Substitutions in a nanobody against a Pontibacillus SH3 domain-containing protein

The starting design is a nanobody (VHH) modelled against an SH3 domain-containing protein from Pontibacillus, possibly just one domain of that protein.

Target sequence: MIFEVIKEHQSSQQEPIQLKVGDHVSFTDRLSGPEGWERWIYCYSDETKLEGWVPEQIIYKFKENQGVLMRDYVAKELDVKVGDKFQLIEELNGWIRGRLISSNEEGWLPKDYIEPSRE

Starting nanobody: QVQLQESGGGLVQAGGSLRLSCVASGRTFSDDLMVWFRQAPGKERKFVAAITSVGTSYAESVKGRFTISRDNAKNTVHLQMNSLKPEDTAVYYCHSQLYPFGRGYWGKGTQVTVSS

Predicted starting complex, target first:
């Protein structure tokens, strides 16, 4: 399904956490309370030495503060401008992952920054 | 360039208080998740407290003793630490995250040492 970007977005960070299915992670306590952050946990990967926020839904927690990734995850945002066409792949925790049609780049955007495109 | 600078750490006796500050520069941080983490020697960094524009969150071990606050006009976040215990001894790090992606921004840390 093709969407159109209705709000500009610029990436806030470089060096995103990158994880592969089966990667072992440790993590601190989940947040409780702050709106918009309660489904995110802060993870550490021994394999890559990277750390960052990860959606808790993609982690199989087998032990207190430890788990394995159930799928690949790259915390990369997209830089977009109003009018860009965007192919949606998935939605998670108020963010969407997809591909920019113009560049074929994949990444994350806020859900509210897009709407369905009129062919 | 974005920078976070912590201050206010030091040596304090158990039962005492300290107030940490984190001054952010390089852009406005009023919409960021601002977080205090701490790291004791030989241990992983642990969440302490977080604040957004709409709410706060605390680790169970510090609820009722620590208060996080922010002053958006000064681009500053504070951690008021009361009733300090020796187990609160750690390097305290300020962390900033606008979106849940990337590694965010981190300060260099400030040492807090609580003696018996």
């Amino acid at each position: 399904m093709i969407f159109e970007v209705i709000k500009e977005h610029q990436s806030s960070q470089q060096e995103p956490i990158q994880l592969k299915v089966g990667d072992h992670v440790s993590f601190t306590d989940r947040l409780s309370g702050p709106e918009g952050w309660e489904r995110w946990i802060y993870c550490y990967s021994d394999e890559t030495k990277l750390e960052g926020w990860v959606p808790e839904q993609i982690i199989y927690k087998f032990k207190e503060n430890q788990g394995v990734l159930m799928r690949d995850y790259v915390a990369k945002e997209l830089d977009v401008k109003v009018g860009d066409k965007f192919q949606l792949i998935e939605e998670l925790n108020g963010w969407i992952r997809g591909r920019l049609i113009s560049s074929n780049e994949e990444g994350w955007l806020p859900k509210d920054y897009i709407e369905p495109s009129r062919e | 360039q974005v920078q976070l600078q912590e201050s206010g750490g030091g040596l304090v006796q158990a039962g005492g208080s300290l107030r940490l500050s984190c001054v952010a520069s390089g852009r406005t941080f009023s919409d960021d998740l601002m977080v205090w983490f701490r790291q004791a020697p030989g241990k992983e960094r642990k969440f302490v407290a977080a604040i957004t524009s709409v709410g706060t969150s605390y680790a169970e071990s510090v609820k009722g003793r620590f208060t996080i606050s922010r002053d958006n006009a000064k681009n500053t976040v504070h951690l008021q630490m009361n009733s300090l215990k020796p187990e609160d001894t750690a390097v305290y790090y300020c962390h900033s995250q606008l979106y849940p992606f990337g590694r965010g921004y981190w300060g260099k840390g400030t040492q807090v040492t609580v003696s018996s």

Numbering runs sequentially along each chain, without an antibody scheme. The binder's CDR3 lies among tryptophans, with P100 and F101 between them touching target W37, W40, W95 and W108. L33 of CDR1 rests on target W37 and W53, CDR2 follows the target loop from S32 to E35, and the framework reaches target Y42 and Y44.

All structures and all effects of substitutions here are computed, not measured. Each variant is compared with the reference, the best design up to that point.

1. What does T52->N do in CDR2? Prediction: computed binding goes up. The threonine only grazes target P34 and W37, whereas asparagine settles against P34. Binder Q97 also gains a hydrogen bond to target W53, and binder S57 packs against target G33. The unbranched stem of asparagine may fit this loop better. The variant becomes the reference.

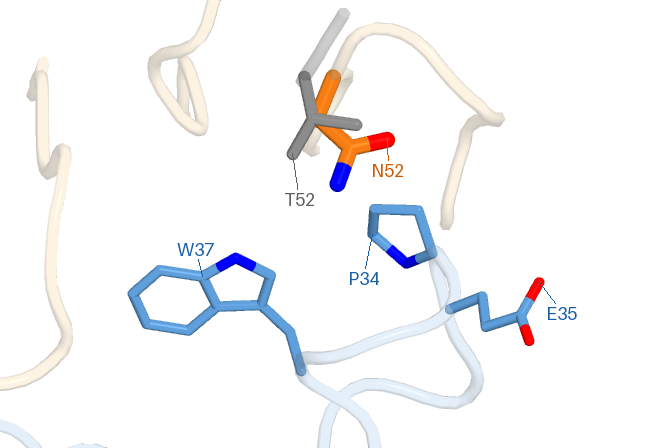
T52->N near target P34, E35 and W37, with the old side chain gray, the new one orange and target residues blue. In every panel, a dashed line is a polar contact in that particular model; some don't hold up in repeat predictions, and the text doesn't count them.

2. How does F101->S fare in CDR3? Prediction: the modelled interaction gets weaker. Phenylalanine fills a site formed by target W40, A75, E77, W95 and W108, and serine keeps only A75 and W108. A small polar group probably leaves too much of this aromatic surface uncovered. F101 stays.

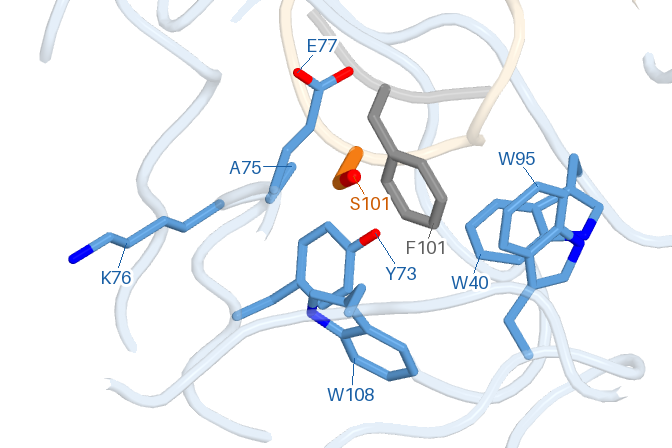
F101->S among target W40, A75, E77, W95 and W108.

3. What follows from S57->F in CDR2? Prediction: computed binding goes down. Serine hydrogen-bonds to target S32 and to the backbone of S32 and G33. Phenylalanine lies along target S32 to P34 but has no hydroxyl to offer. That packing, even with a new contact between binder R103 and target Q13, apparently fails to repay the lost bonds. S57 stays.

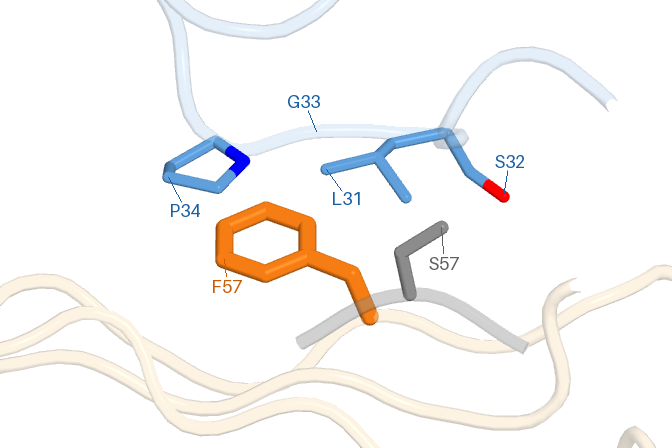
S57->F beside target L31, S32, G33 and P34.

4. What happens with Y99->E/G102->E/G104->L/Y105->S, all in CDR3? Prediction: this is expected to be a far weaker binder, with no reliable placement on the target. In the reference, Y99 leans on target H9 and W95, G102 and Y105 make only glancing contacts, and G104 has no consistent partner. Added negative charge near target E77 or lost glycine flexibility could be responsible, but the effects cannot be separated. None is kept.

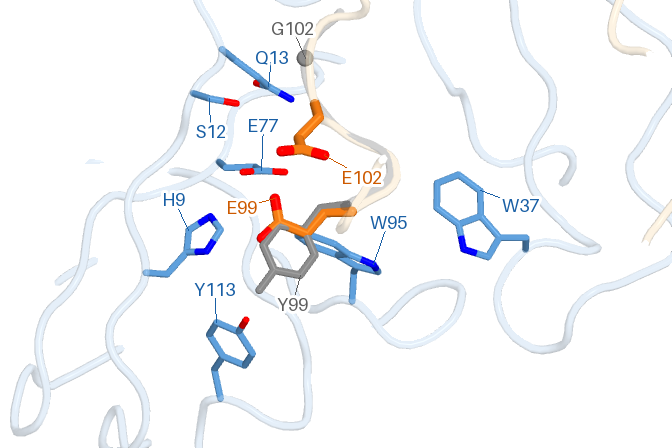
Y99->E/G102->E with target H9, S12, Q13, E77 and W95.

5. And R103->L, also in CDR3? Prediction: the variant is expected to be a weaker binder. Arginine lies against target E15, while leucine sits on target S12 and bonds to it through the backbone. Binder Y99 gains a hydrogen bond to target Y113 as well. Giving up a positive charge beside an acidic residue may outweigh these additions. R103 stays.

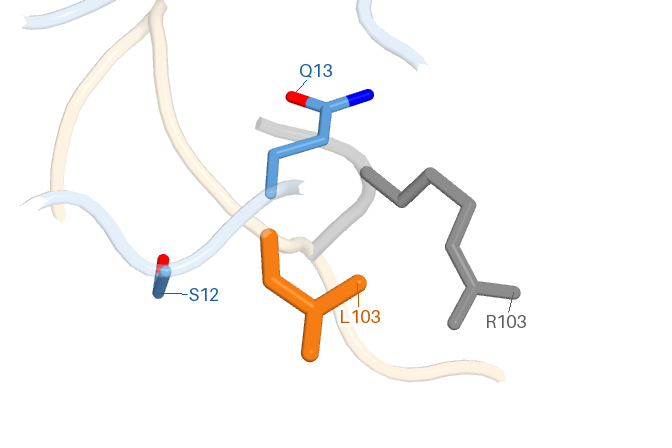
R103->L near target S12 and Q13, with the old binder laid onto the new pose.

6. What comes of S57->N/P100->G/G102->D/R103->S, spanning CDR2 and CDR3? Prediction: computed binding drops sharply, and the pose becomes too uncertain to read. The set replaces the serine bonded to target S32 and G33, the proline nestled against target W37, W40 and W95, and the arginine beside target E15. It also puts an acid where glycine brushed target P16 and A75. Losing proline's rigidity and packing is one plausible cause among several. The reference stands.

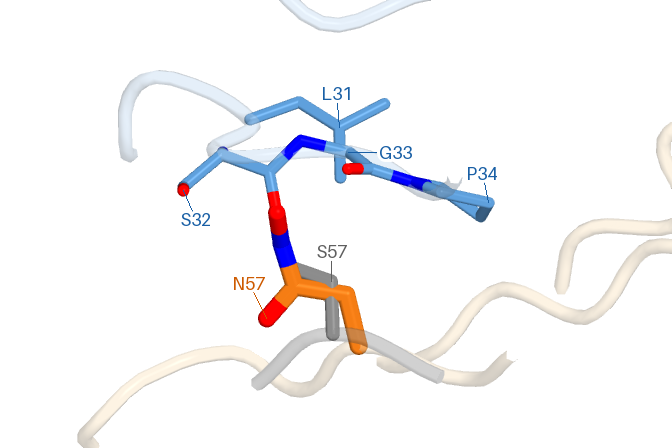
S57->N beside target L31, S32, G33 and P34.

7. What does Y99->T do in CDR3? Prediction: the modelled interaction gets stronger. Tyrosine touches target H9 and W95. Threonine gives up H9, keeps W95, and both packs against and hydrogen-bonds to target E77. Its methyl and hydroxyl seem to suit a spot between an aromatic ring and a carboxylate. Meanwhile, binder N52 gains a bond to the backbone of target E35, and binder S57 loses one to target S32. This variant is the new reference.

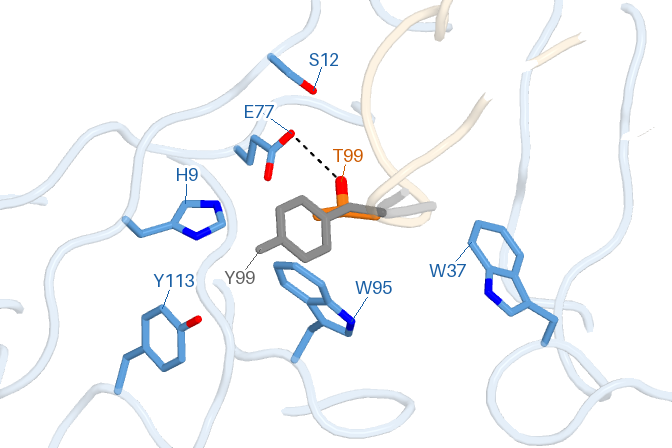
Y99->T among target H9, W37, E77, W95 and Y113.

8. How does G102->S in CDR3 compare? Prediction: computed binding is essentially unchanged. In the current reference, glycine makes a backbone-to-backbone hydrogen bond with target A75, while serine merely brushes target S12. Binder S57 regains its bond to target S32, and framework F37 moves from target Y42 to T28 and W53. Gains and losses may cancel, so the A75 bond looks dispensable. The substitution is not adopted here.

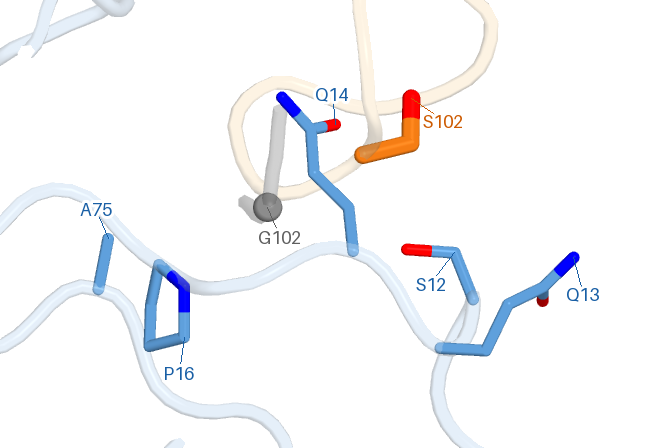
G102->S near target S12, Q13, Q14, P16 and A75.

9. What about V54->R in CDR2? Prediction: the modelled interaction holds level. Valine and arginine both rest against target E35. Although the charges are complementary, no salt bridge appears, perhaps because this loop is exposed to water. V54 stays.

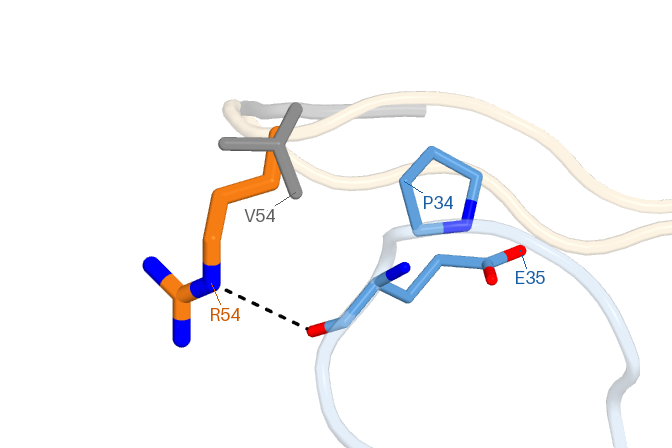
V54->R beside target P34 and E35.

10. What is the effect of L33->I in CDR1? Prediction: the variant is expected to bind about as well as the reference. Leucine touches target P34, W37 and W53, and isoleucine only W37. The framework shifts too, releasing target Y42 and Y44 while binder F37 meets target T28 and W53 and binder K46 forms a salt bridge with target E64. These may compensate, and the side chain is still hydrophobic. L33 stays.

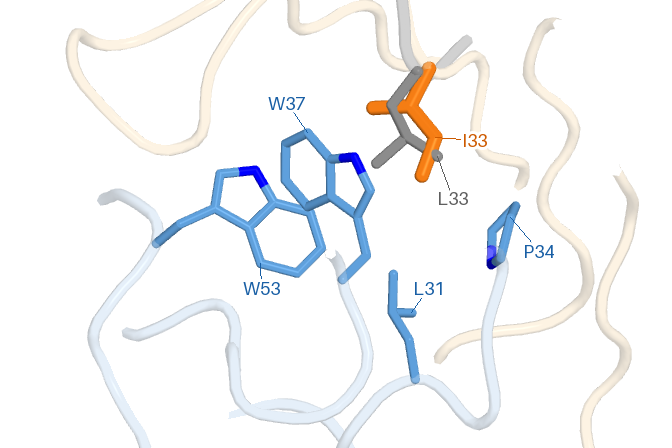
L33->I with target L31, P34, W37 and W53.

11. Where does N52->H/V54->H/Q97->H/F101->L, across CDR2 and CDR3, lead? Prediction: computed binding falls. H52 packs against target P34 and W37 but lacks asparagine's bond to the E35 backbone, and H54 has less contact with E35 than valine does. H97 keeps target W37 and W53, adding a hydrogen bond to W53, while L101 retains phenylalanine's partners. Binder R103 gains a backbone bond to target S12, but the bonds from binder T99 to target E77 and binder G102 to target A75 disappear. Lost polar contacts may matter, though no single substitution can be blamed. None carries forward.

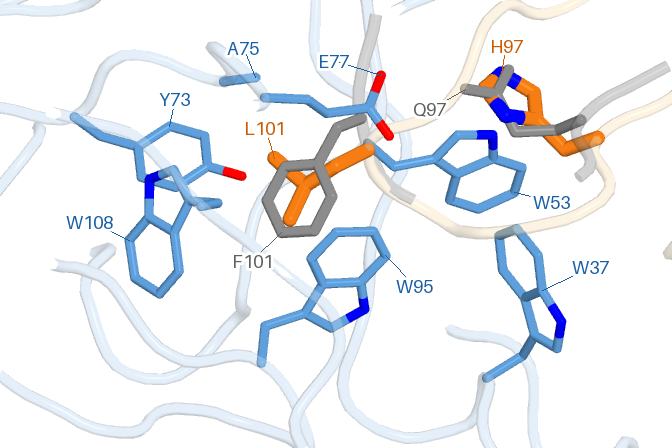
F101->L/Q97->H among target W37, W53, E77, W95 and W108.

12. What results from T56->K/H95->F/F101->M/G102->S, again across CDR2 and CDR3? Prediction: this is expected to be a stronger binder. M101 keeps all of phenylalanine's partners, reaches target Y73 and makes a backbone hydrogen bond to target Q13. Like the threonine it replaces, K56 only skims the target loop around G33. F95 loses histidine's bond to target W53, and S102 loses glycine's bond to target A75. Binder L33, A50 and S57 close on target L31, while binder T99 leaves target E77 and binder Q97 stops packing on target W53. Flexible methionine may fit the aromatic site well, but the credit belongs to the set, of which only G102->S has been tried alone, with little effect. All four enter the reference.

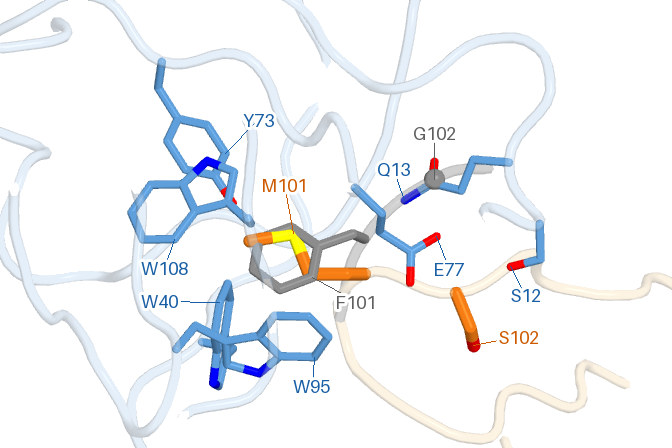
F101->M/G102->S among target Q13, W40, Y73, E77, W95 and W108.

13. What does V54->R do in this new background? Prediction: computed binding hardly moves. Arginine again takes over valine's contact with target E35 without a salt bridge. Elsewhere, binder F95 packs against target W53 and binder S102 makes a backbone bond to target Q14, while binder S57 slips off target L31 and P34. Positive charge at position 54 seems to add little, and valine remains.

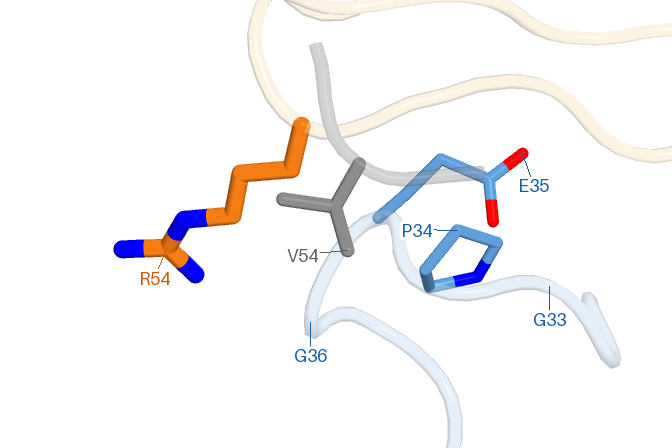
V54->R beside target G33, P34, E35 and G36.

14. How does L33->I/N52->F/T99->Y/M101->S fare, touching all three CDRs? Prediction: the modelled interaction gets much weaker, leaving no trustworthy pose. The set alters the leucine on target L31, P34, W37 and W53, removes asparagine's bond to target E35, restores tyrosine beside target W95 and shrinks the side chain in the aromatic site. Earlier variants disfavor serine at 101 and tyrosine at 99, so both are suspects, although their shares here are unknown. The reference stands.

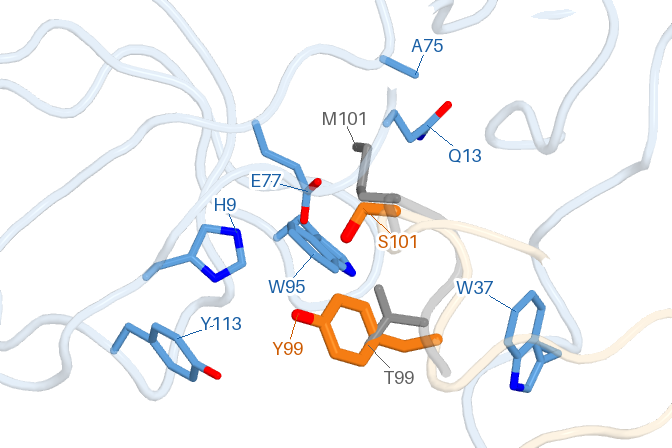
M101->S/T99->Y near target H9, Q13, A75, E77 and W95, with the variant laid onto the earlier design's pose.

15. What happens with L33->D in CDR1? Prediction: computed binding goes down steeply, and no dependable pose remains. Leucine sits among target L31, P34, W37 and W53, a largely nonpolar patch where a carboxylate would probably be costly to bury. Since isoleucine was tolerated earlier, hydrophobic character seems to matter more than exact shape. L33 stays.

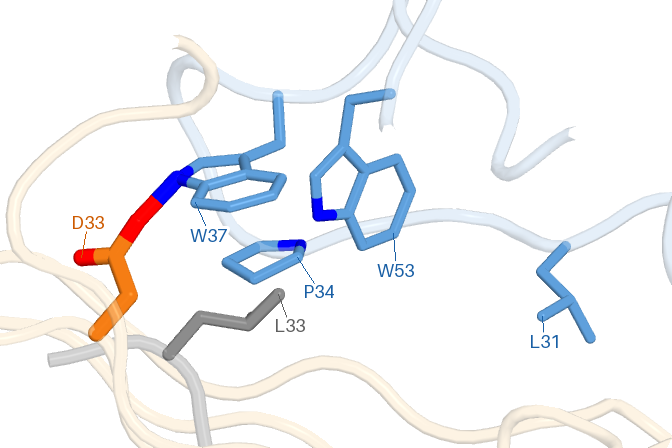
L33->D with target L31, P34, W37 and W53.

16. What does G104->A do in CDR3? Prediction: the modelled interaction is about as strong as before. Glycine has no lasting partner, and alanine just reaches target Q14. Binder F95 gains packing on target Y42 and W53, while binder V54 and S57 loosen from the target loop. A methyl group appears to make little difference at this edge, and it is not kept.

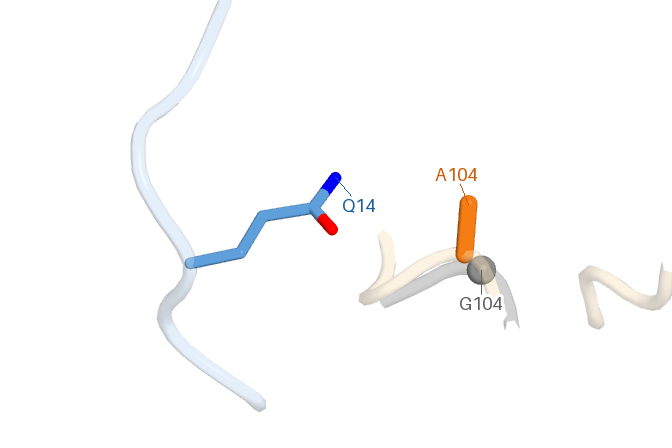
G104->A near target Q14.

The best design overall is variant 12, carrying T52->N/T56->K/H95->F/Y99->T/F101->M/G102->S. It has a confidently modelled interface and is expected to be a far stronger binder than the starting design.

Final sequence: QVQLQESGGGLVQAGGSLRLSCVASGRTFSDDLMVWFRQAPGKERKFVAAINSVGKSYAESVKGRFTISRDNAKNTVHLQMNSLKPEDTAVYYCFSQLTPMSRGYWGKGTQVTVSS

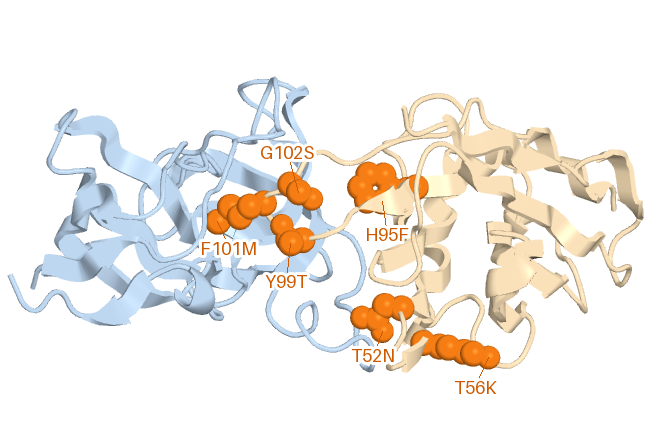
The whole final complex, with the target pale blue, the binder pale orange and side chains that differ from the start as orange spheres.

What does this target want from a binder? The predictions favor nonpolar cover for its tryptophans. Binder position 33 needs a hydrophobic side chain by target W37 and W53, and position 101 a sizeable one, such as methionine or phenylalanine, against target W40, W95 and W108. P100 packs between these patches, though it is never changed alone.

Around that core, the predictions favor asparagine at binder position 52 and serine at 57, where they can bond to the target loop from S32 to E35. Threonine is preferred to tyrosine at 99, and arginine to leucine at 103. Positions 54, 102 and 104 accept the single substitutions tried without clear gain, while K56 and F95 are supported only as part of a set. The changes to avoid are aspartate at 33, serine at 101, a bulky ring at 57 and, less certainly, combinations that bring acidic residues into CDR3.